User: How does this starting nanobody sit on its target, a bacterial isoprenyl transferase?

Target: MNIEKEKIPGHVAIIMDGNRRWARQHKLPRVEGHRRGASALEGILERAGDLGVKTLTVYAFSSENRFNRTKKEVNDLMRLIKYFIIKKRKDLFDRGAKLGVIGNVKVFPEDLQLAISKTKNLLKKNERIKLNIALNYGGRPEIVEAFKRIMTQKKDVAEINEELVSKNLDTNGDTDPDLIIRTGGEYRLSNFLVWQACYSELYFSDVLWPDFRPNDFDRAICEFQRRKRRFGK

Nanobody: QVQLVESGGGLVQPGGSLRLSCAASGFELFLYEVNWYRQVPGQGLEWVTSIDIFDETNYADSVKGRFTVSRDNPKSTVSLQMNSLKPEDTGVYYCMAQDFFDPEKKHWGQGTQVTVSS

Predicted starting complex, target first:
């Protein structure tokens, strides 16, 4: 598989769909789908870093999931995210990774917020790759919050433009994603990075997230590069 | 220091009940799948039951309907309620905690003796 190292997308975003379906299809407990999904994320993060991707943004928990799942399921996912962050903190440090978080996390338990803050601070000088985790995230709510922030800045109408909106999103400081991948066979964004995705290449895979391996990631990168050659970019 | 300690074993008559406890210290128990095993005299180690990080349980056929496993995360304990005990339940009971993110990382207790005899 031929990957052109000088044309690696700087920012790749992934909708990690399929953990629950994977467990059902294999007749395994729900927890095994999430375990395999966490393992898949580690493999993809390593591969992305090896290829030279600078930012990897993953849709770990949507605002719709928070509303549409039981209180127990939400709590279980939050505990998994907290302990992934804590357990993998040293590994992320050793691999040169930064941590970013987007979405409304202030509604979550204080111990999760503290784990995020501590880990972001410990990893802040790393420069190899940034892992952005979207938690309780929705693109439309994000845009609404950006408008609220702009209104408090007392800007004239003439100062309001696309750059100002972008600076007030949770992704301020990151470039827009060059490539958005969705696993699990669905062909839609599901409120992921609505503003930021305007010029992203969209890649949809039928592979369920727990089965998504570095070779599948490489295929997505190769397709991204093929599309860019056709448009002279 | 990481430690896993069983308690609650003892001598009981057939048909009786015991409640075993497995207490964890030095690690976050609720990130671990906890398994109960038993060592029956003259036999190998036998898996009895498990409780995963989502509190979903599984049981060996020989104990279904008689044993119940539960977790108390605030107290860092897992309990095994054993009812309708039979002489073949006699053995040393061990808890084992297996890390969710690193399945090769396992912590074993030292065991507690259960004897079911007239």
């Amino acid at each position: 598989m031929n990957i052109e190292k000088e044309k690696i997308p700087g920012h790749v975003a992934i909708i990690m769909d399929g953990n629950r379906r994977w467990a059902r299809q294999h007749k395994l407990p729900r927890v095994e789908g999430h375990r395999r999904g966490a393992s898949a994320l580690e493999g993809i993060l390593e591969r992305a870093g090896d290829l030279g991707v600078k930012t990897l943004t993953v849709y770990a928990f949507s605002s719709e999931n928070r509303f549409n799942r039981t209180k127990k399921e939400v709590n279980d996912l939050m505990r998994l995210i907290k302990y992934f962050i804590i357990k993998k903190r040293k590994d992320l440090f050793d691999r040169g990774a930064k941590l970013g978080v987007i979405g409304n996390v202030k509604v979550f338990p204080e111990d999760l917020q503290l784990a995020i803050s501590k880990t972001k601070n410990l990893l802040k000088k790393n420069e190899r790759i940034k892992l952005n985790i979207a938690l309780n995230y929705g693109g439309r709510p994000e845009i609404v919050e950006a408008f609220k922030r702009i209104m408090t800045q007392k800007k004239d109408v003439a100062e309001i433009n696309e750059e100002l909106v972008s600076k007030n999103l949770d992704t301020n400081g990151d470039t827009d994603p060059d490539l958005i991948i969705r696993t699990g066979g669905e062909y839609r964004l599901s409120n992921f990075l609505v503003w930021q995705a305007c010029y992203s290449e969209l890649y949809f895979s039928d592979v369920l997230w727990p089965d998504f391996r570095p070779n599948d990631f490489d295929r997505a990168i190769c397709e991204f590069q093929r599309r860019k050659r056709r448009f002279g970019k | 220091q990481v430690q896993l300690v069983e308690s609650g074993g003892g001598l009981v008559q057939p048909g009786g009940s015991l409640r075993l406890s497995c207490a964890a210290s030095g690690f976050e128990l609720f990130l671990y799948e906890v398994n109960w095993y038993r060592q029956v005299p003259g036999q190998g180690l036998e898996w009895v039951t498990s409780i995963d990080i989502f509190d979903e349980t599984n049981y060996a056929d020989s104990v279904k309907g008689r044993f119940t496993v539960s977790r108390d995360n605030p107290k860092s304990t897992v309990s095994l309620q054993m009812n309708s005990l039979k002489p073949e339940d006699t053995g040393v009971y061990y808890c084992m905690a297996q890390d969710f993110f690193d399945p090769e990382k396992k912590h074993w207790g030292q065991g507690t003796q259960v004897t079911v005899s007239s």

Advisor: It lies against a helical surface. All structures and binding effects here are computed predictions, not experimental measurements. Numbering runs sequentially along each chain, without an antibody scheme.

CDR1 residues Glu28, Phe30 and Leu31 gather around target Tyr83. In CDR2, Asp52, Ile53 and Phe54 cover target Val31, while Glu56 pairs with target Arg30. CDR3 adds Phe100, Phe101 and a salt bridge from Asp99 to target Lys87. This design is the initial reference.

User: What does p.Phe100Trp do?

Advisor: It underperforms in silico. Phe100 rests against target Val31, Arg35 and Leu80, whereas the tryptophan candidate has no reliable pose. The larger ring may fit poorly there.

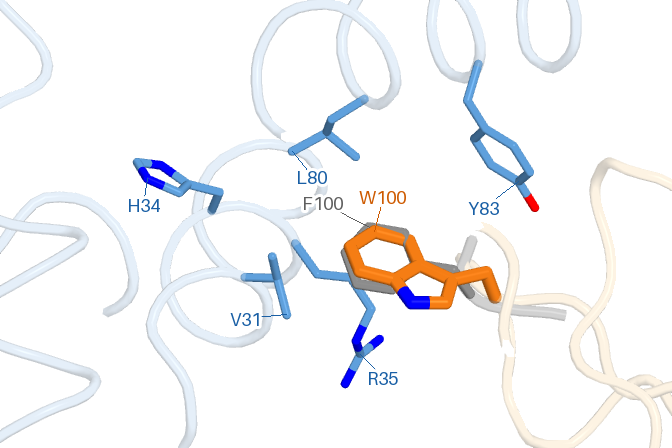
p.Phe100Trp near target Val31, Arg35 and Leu80, with the old side chain gray, the new one orange and target residues blue. Each close-up shows one of several predicted models, with close polar atoms joined by dashes; some don't hold up in repeat predictions, and the text doesn't count them.

User: And p.Phe54Tyr?

Advisor: Predicted affinity holds level. Tyrosine retains phenylalanine's contacts with target Arg30, Val31, His34, Asp76 and Lys72, adding Leu80 and a hydrogen bond to His34. Nanobody Glu33 also nears target Glu32, and that repulsion might offset any gain. The reference stays.

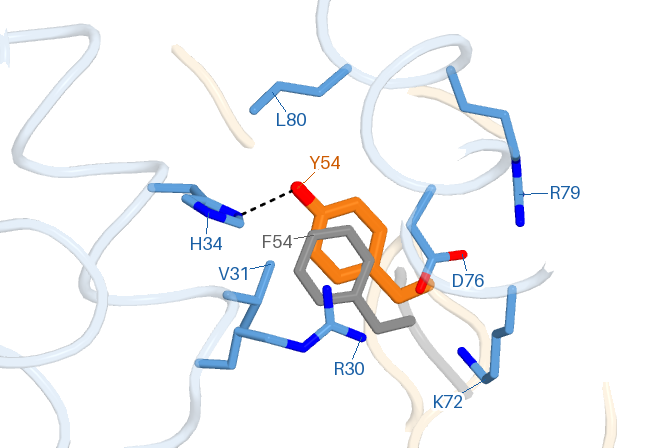
p.Phe54Tyr beside target Arg30, Val31, His34 and Asp76.

User: What about p.Phe54Ile + p.Phe101Tyr?

Advisor: The modelled interaction gets weaker. The changes remove a CDR2 ring and add a hydroxyl to Phe101, which lies against target Ala38, Tyr83, Phe84, Lys87 and Lys88. No dependable pose emerges, and either change could be responsible.

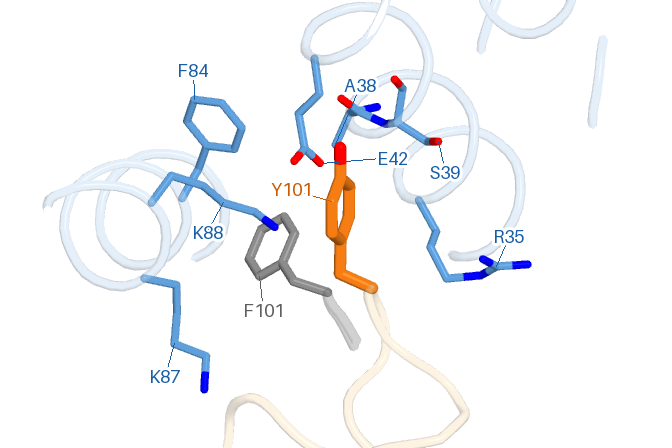
p.Phe101Tyr, overlaid on the reference pose, near target Ala38, Phe84, Lys87 and Lys88.

User: How does p.Phe30Tyr + p.Phe100Ile compare?

Advisor: It performs about the same in silico, so neither change is kept. Tyr30 retains target Arg79 but loses Tyr83. Ile100 trades phenylalanine's three partners for target Tyr83, which nanobody Asp99 now also touches and hydrogen-bonds. The new contacts may compensate for the lost ones.

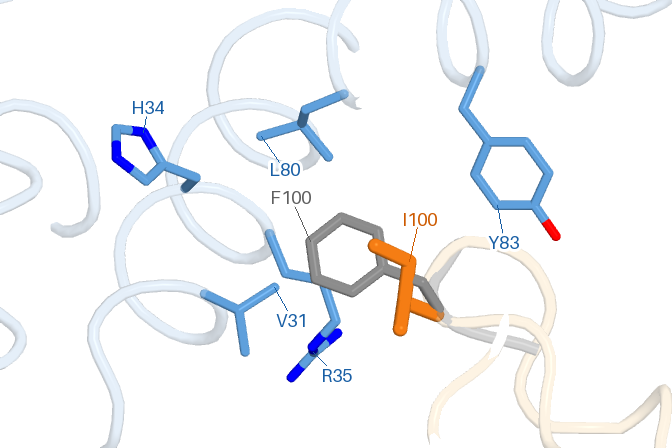
p.Phe100Ile with target Val31, Arg35, Leu80 and Tyr83.

User: What happens with p.Asp102Ser?

Advisor: Predicted affinity is essentially unchanged. Neither side chain makes a lasting target contact from this CDR3 position. Nanobody Lys105 is no longer close to the like-charged target Lys87, without evident benefit. Asp102 stays.

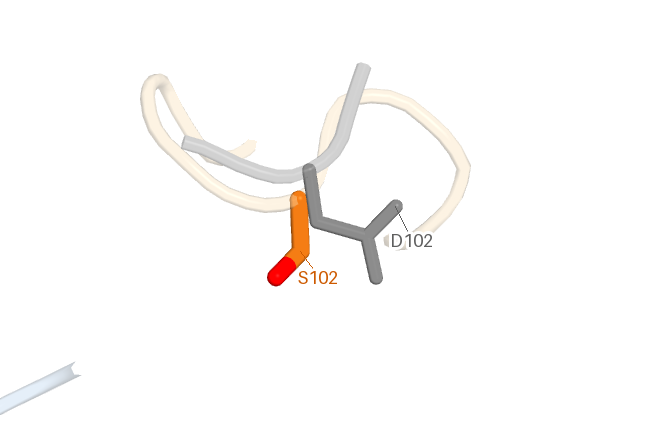
p.Asp102Ser, with no target residue close enough to draw.

User: And p.Phe30Val + p.Gln98Arg?

Advisor: This candidate outperforms the reference in silico and replaces it. Val30 keeps target Tyr83 but gives up Arg79. In CDR3, Gln98 has no stable contact, while Arg98 just grazes target Glu32. Opposite charges could help, but the contacts explain little, and neither change can be credited alone.

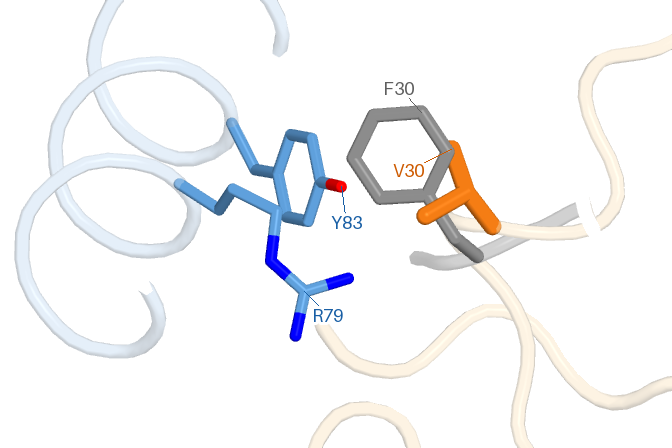
p.Phe30Val beside target Arg79 and Tyr83.

User: What does p.Lys105Arg do?

Advisor: The modelled interaction is about as strong as before. Either side chain puts a positive charge near target Lys87, so the possible repulsion remains. Nanobody Pro103 gains contact with target Arg35, but the reference stands.

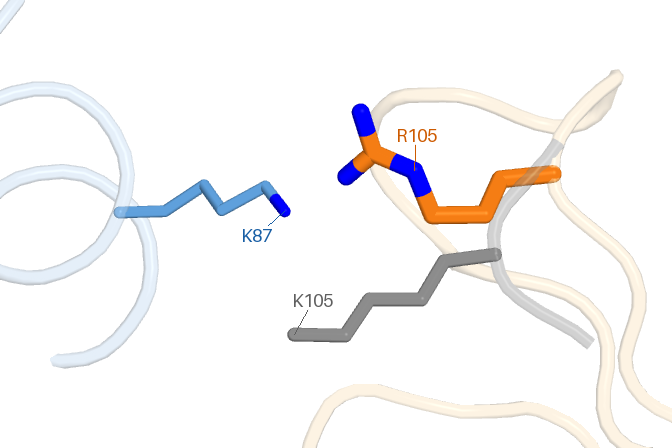
p.Lys105Arg near target Lys87.

User: What about p.Arg98His + p.Phe100Trp?

Advisor: Predicted affinity falls sharply. Histidine replaces the positive side chain near target Glu32 with a shorter, mostly neutral one, and tryptophan again adds bulk by target Val31 and Leu80. The pose is uncertain. Tryptophan's earlier result makes it a suspect, though histidine may contribute.

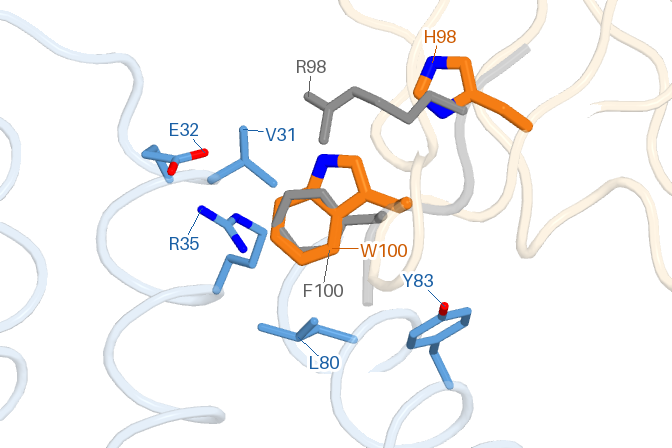
p.Arg98His + p.Phe100Trp near target Val31, Glu32, Arg35 and Leu80.

User: How does p.Phe54Glu fare?

Advisor: It underperforms badly in silico, with no trustworthy pose. In the reference, Phe54 touches target Arg30, Val31, His34, Asp76 and Leu80. Glutamate would bring a negative charge beside Asp76 and two hydrophobic side chains, probably a costly setting.

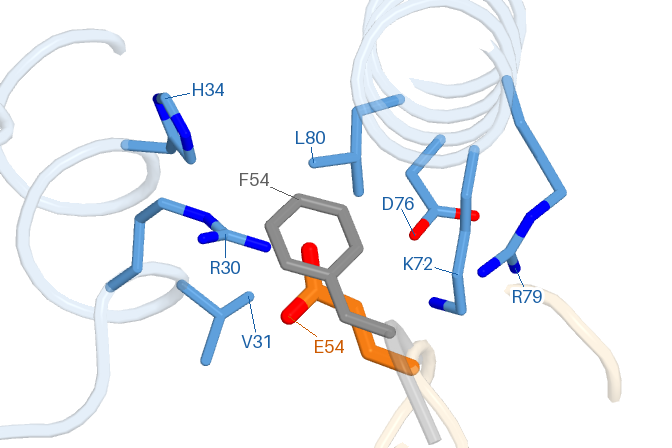
p.Phe54Glu among target Arg30, Val31, His34, Asp76 and Leu80.

User: And p.Arg98Tyr + p.Phe100Val?

Advisor: The modelled interaction gets much weaker. The positive charge near target Glu32 disappears, and valine may be too short to span target Val31, Arg35 and Leu80. Without a credible pose or separate changes, their shares remain unknown.

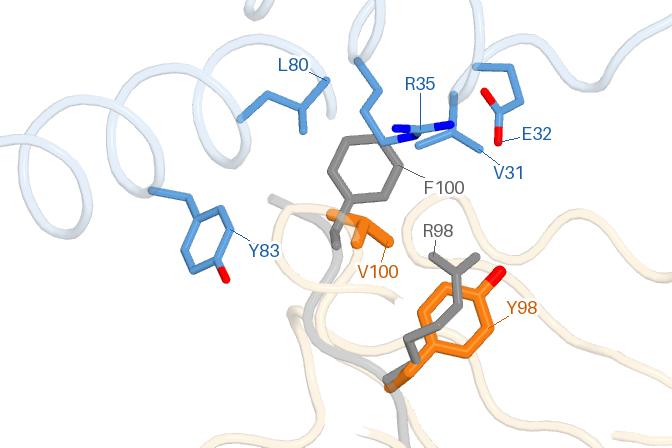
p.Arg98Tyr + p.Phe100Val near target Val31, Glu32, Arg35 and Leu80.

User: What happens with p.Phe100Gln?

Advisor: Predicted affinity falls. Glutamine keeps target Val31 but loses Arg35 and Leu80. Nanobody Asp99 picks up target Tyr83, and nanobody Phe101 picks up target Arg35, apparently too little compensation. This suggests position 100 benefits from a hydrophobic side chain of suitable size.

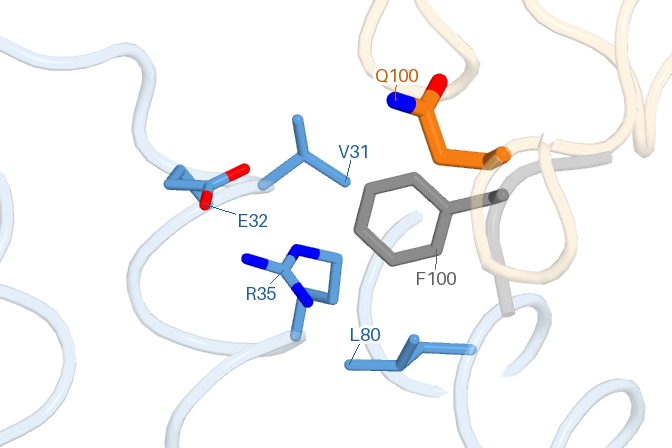
p.Phe100Gln beside target Val31, Arg35 and Leu80.

User: What about p.Arg98Asp + p.Phe101Tyr?

Advisor: It underperforms by a wide margin in silico, and its placement is unresolved. Aspartate could repel target Glu32, while tyrosine brings a hydroxyl to a largely hydrophobic patch of target Ala38, Leu80, Tyr83 and Phe84. Either could be costly.

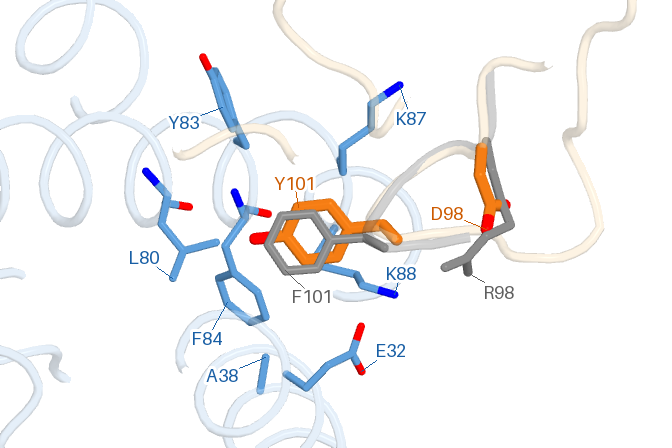
p.Arg98Asp + p.Phe101Tyr, overlaid on the reference pose, near target Glu32, Ala38, Tyr83 and Phe84.

User: How does p.Phe54Leu compare?

Advisor: Predicted affinity rises sharply, making this the reference. Leucine keeps target Val31, Asp76 and Leu80, leaves Arg30 and His34, and gains Arg79. Its backbone hydrogen bond moves from target Lys72 to Arg79.

The rest of CDR2 changes partners too. Asp52 and Ile53 leave target Val31, and Ile53 meets target Tyr83. Asp55 forms a salt bridge with target Arg79, while Glu56 switches from target Arg30 to Lys72. A smaller, still hydrophobic side chain seems to let the loop settle differently. The earlier isoleucine came with another change, so it offers no clean comparison.

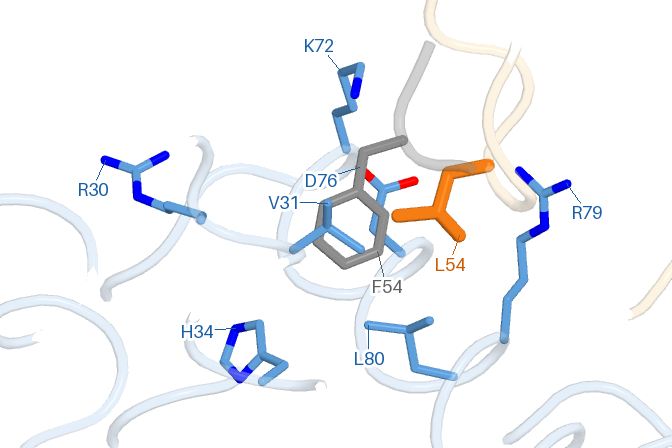
p.Phe54Leu among target Val31, Lys72, Asp76, Arg79 and Leu80.

User: And p.Leu31Tyr?

Advisor: The modelled interaction gets stronger, and the change is kept. Like leucine, tyrosine contacts target Tyr83 and Lys87, but its flat ring may cover them better. Nanobody Phe101 also gains contact with target Lys88.

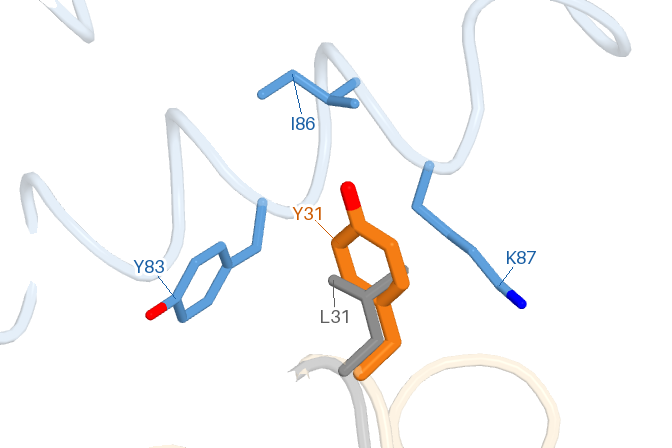
p.Leu31Tyr beside target Tyr83, Ile86 and Lys87.

User: Which design comes out best overall?

Advisor: The one carrying p.Phe30Val + p.Leu31Tyr + p.Phe54Leu + p.Gln98Arg. It far outperforms the start in silico, although its predicted interface is only moderately certain.

Final nanobody: QVQLVESGGGLVQPGGSLRLSCAASGFELVYYEVNWYRQVPGQGLEWVTSIDILDETNYADSVKGRFTVSRDNPKSTVSLQMNSLKPEDTGVYYCMARDFFDPEKKHWGQGTQVTVSS

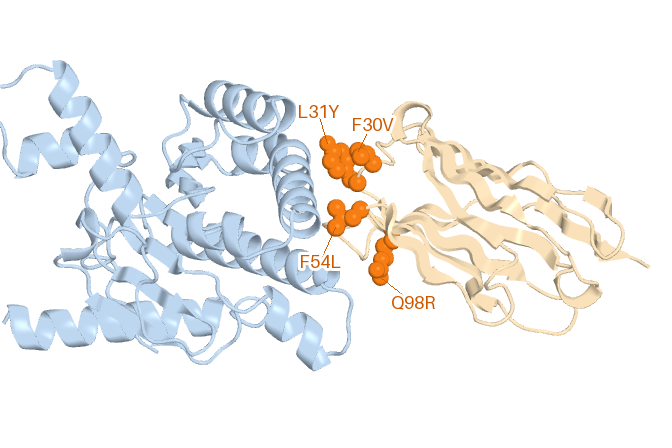
The whole final complex, with the target pale blue, the nanobody pale orange and side chains that differ from the start as orange spheres.

User: What does this target want from a binder?

Advisor: The predictions favor hydrophobic coverage of target Val31, Leu80, Tyr83 and Phe84. Nanobody Val30, Tyr31 and Ile53 surround target Tyr83, with tyrosine preferred over leucine at 31. Position 54 does best with leucine, and phenylalanine suits 100 and 101.

Acidic side chains complement the target's positive charges: nanobody Asp55, Glu56, Asp99 and Asp102 pair with target Arg79, Lys72, Lys87 and Lys88, respectively. Asp102 is less clearly needed, since serine made no difference earlier. Nanobody Arg98 seems worth retaining, though it is never changed alone and has no steady contact in the final model.

The predictions argue against glutamate at nanobody position 54 and tryptophan or glutamine at 100. They also disfavor tyrosine at 101, more tentatively, because it appears only alongside other changes.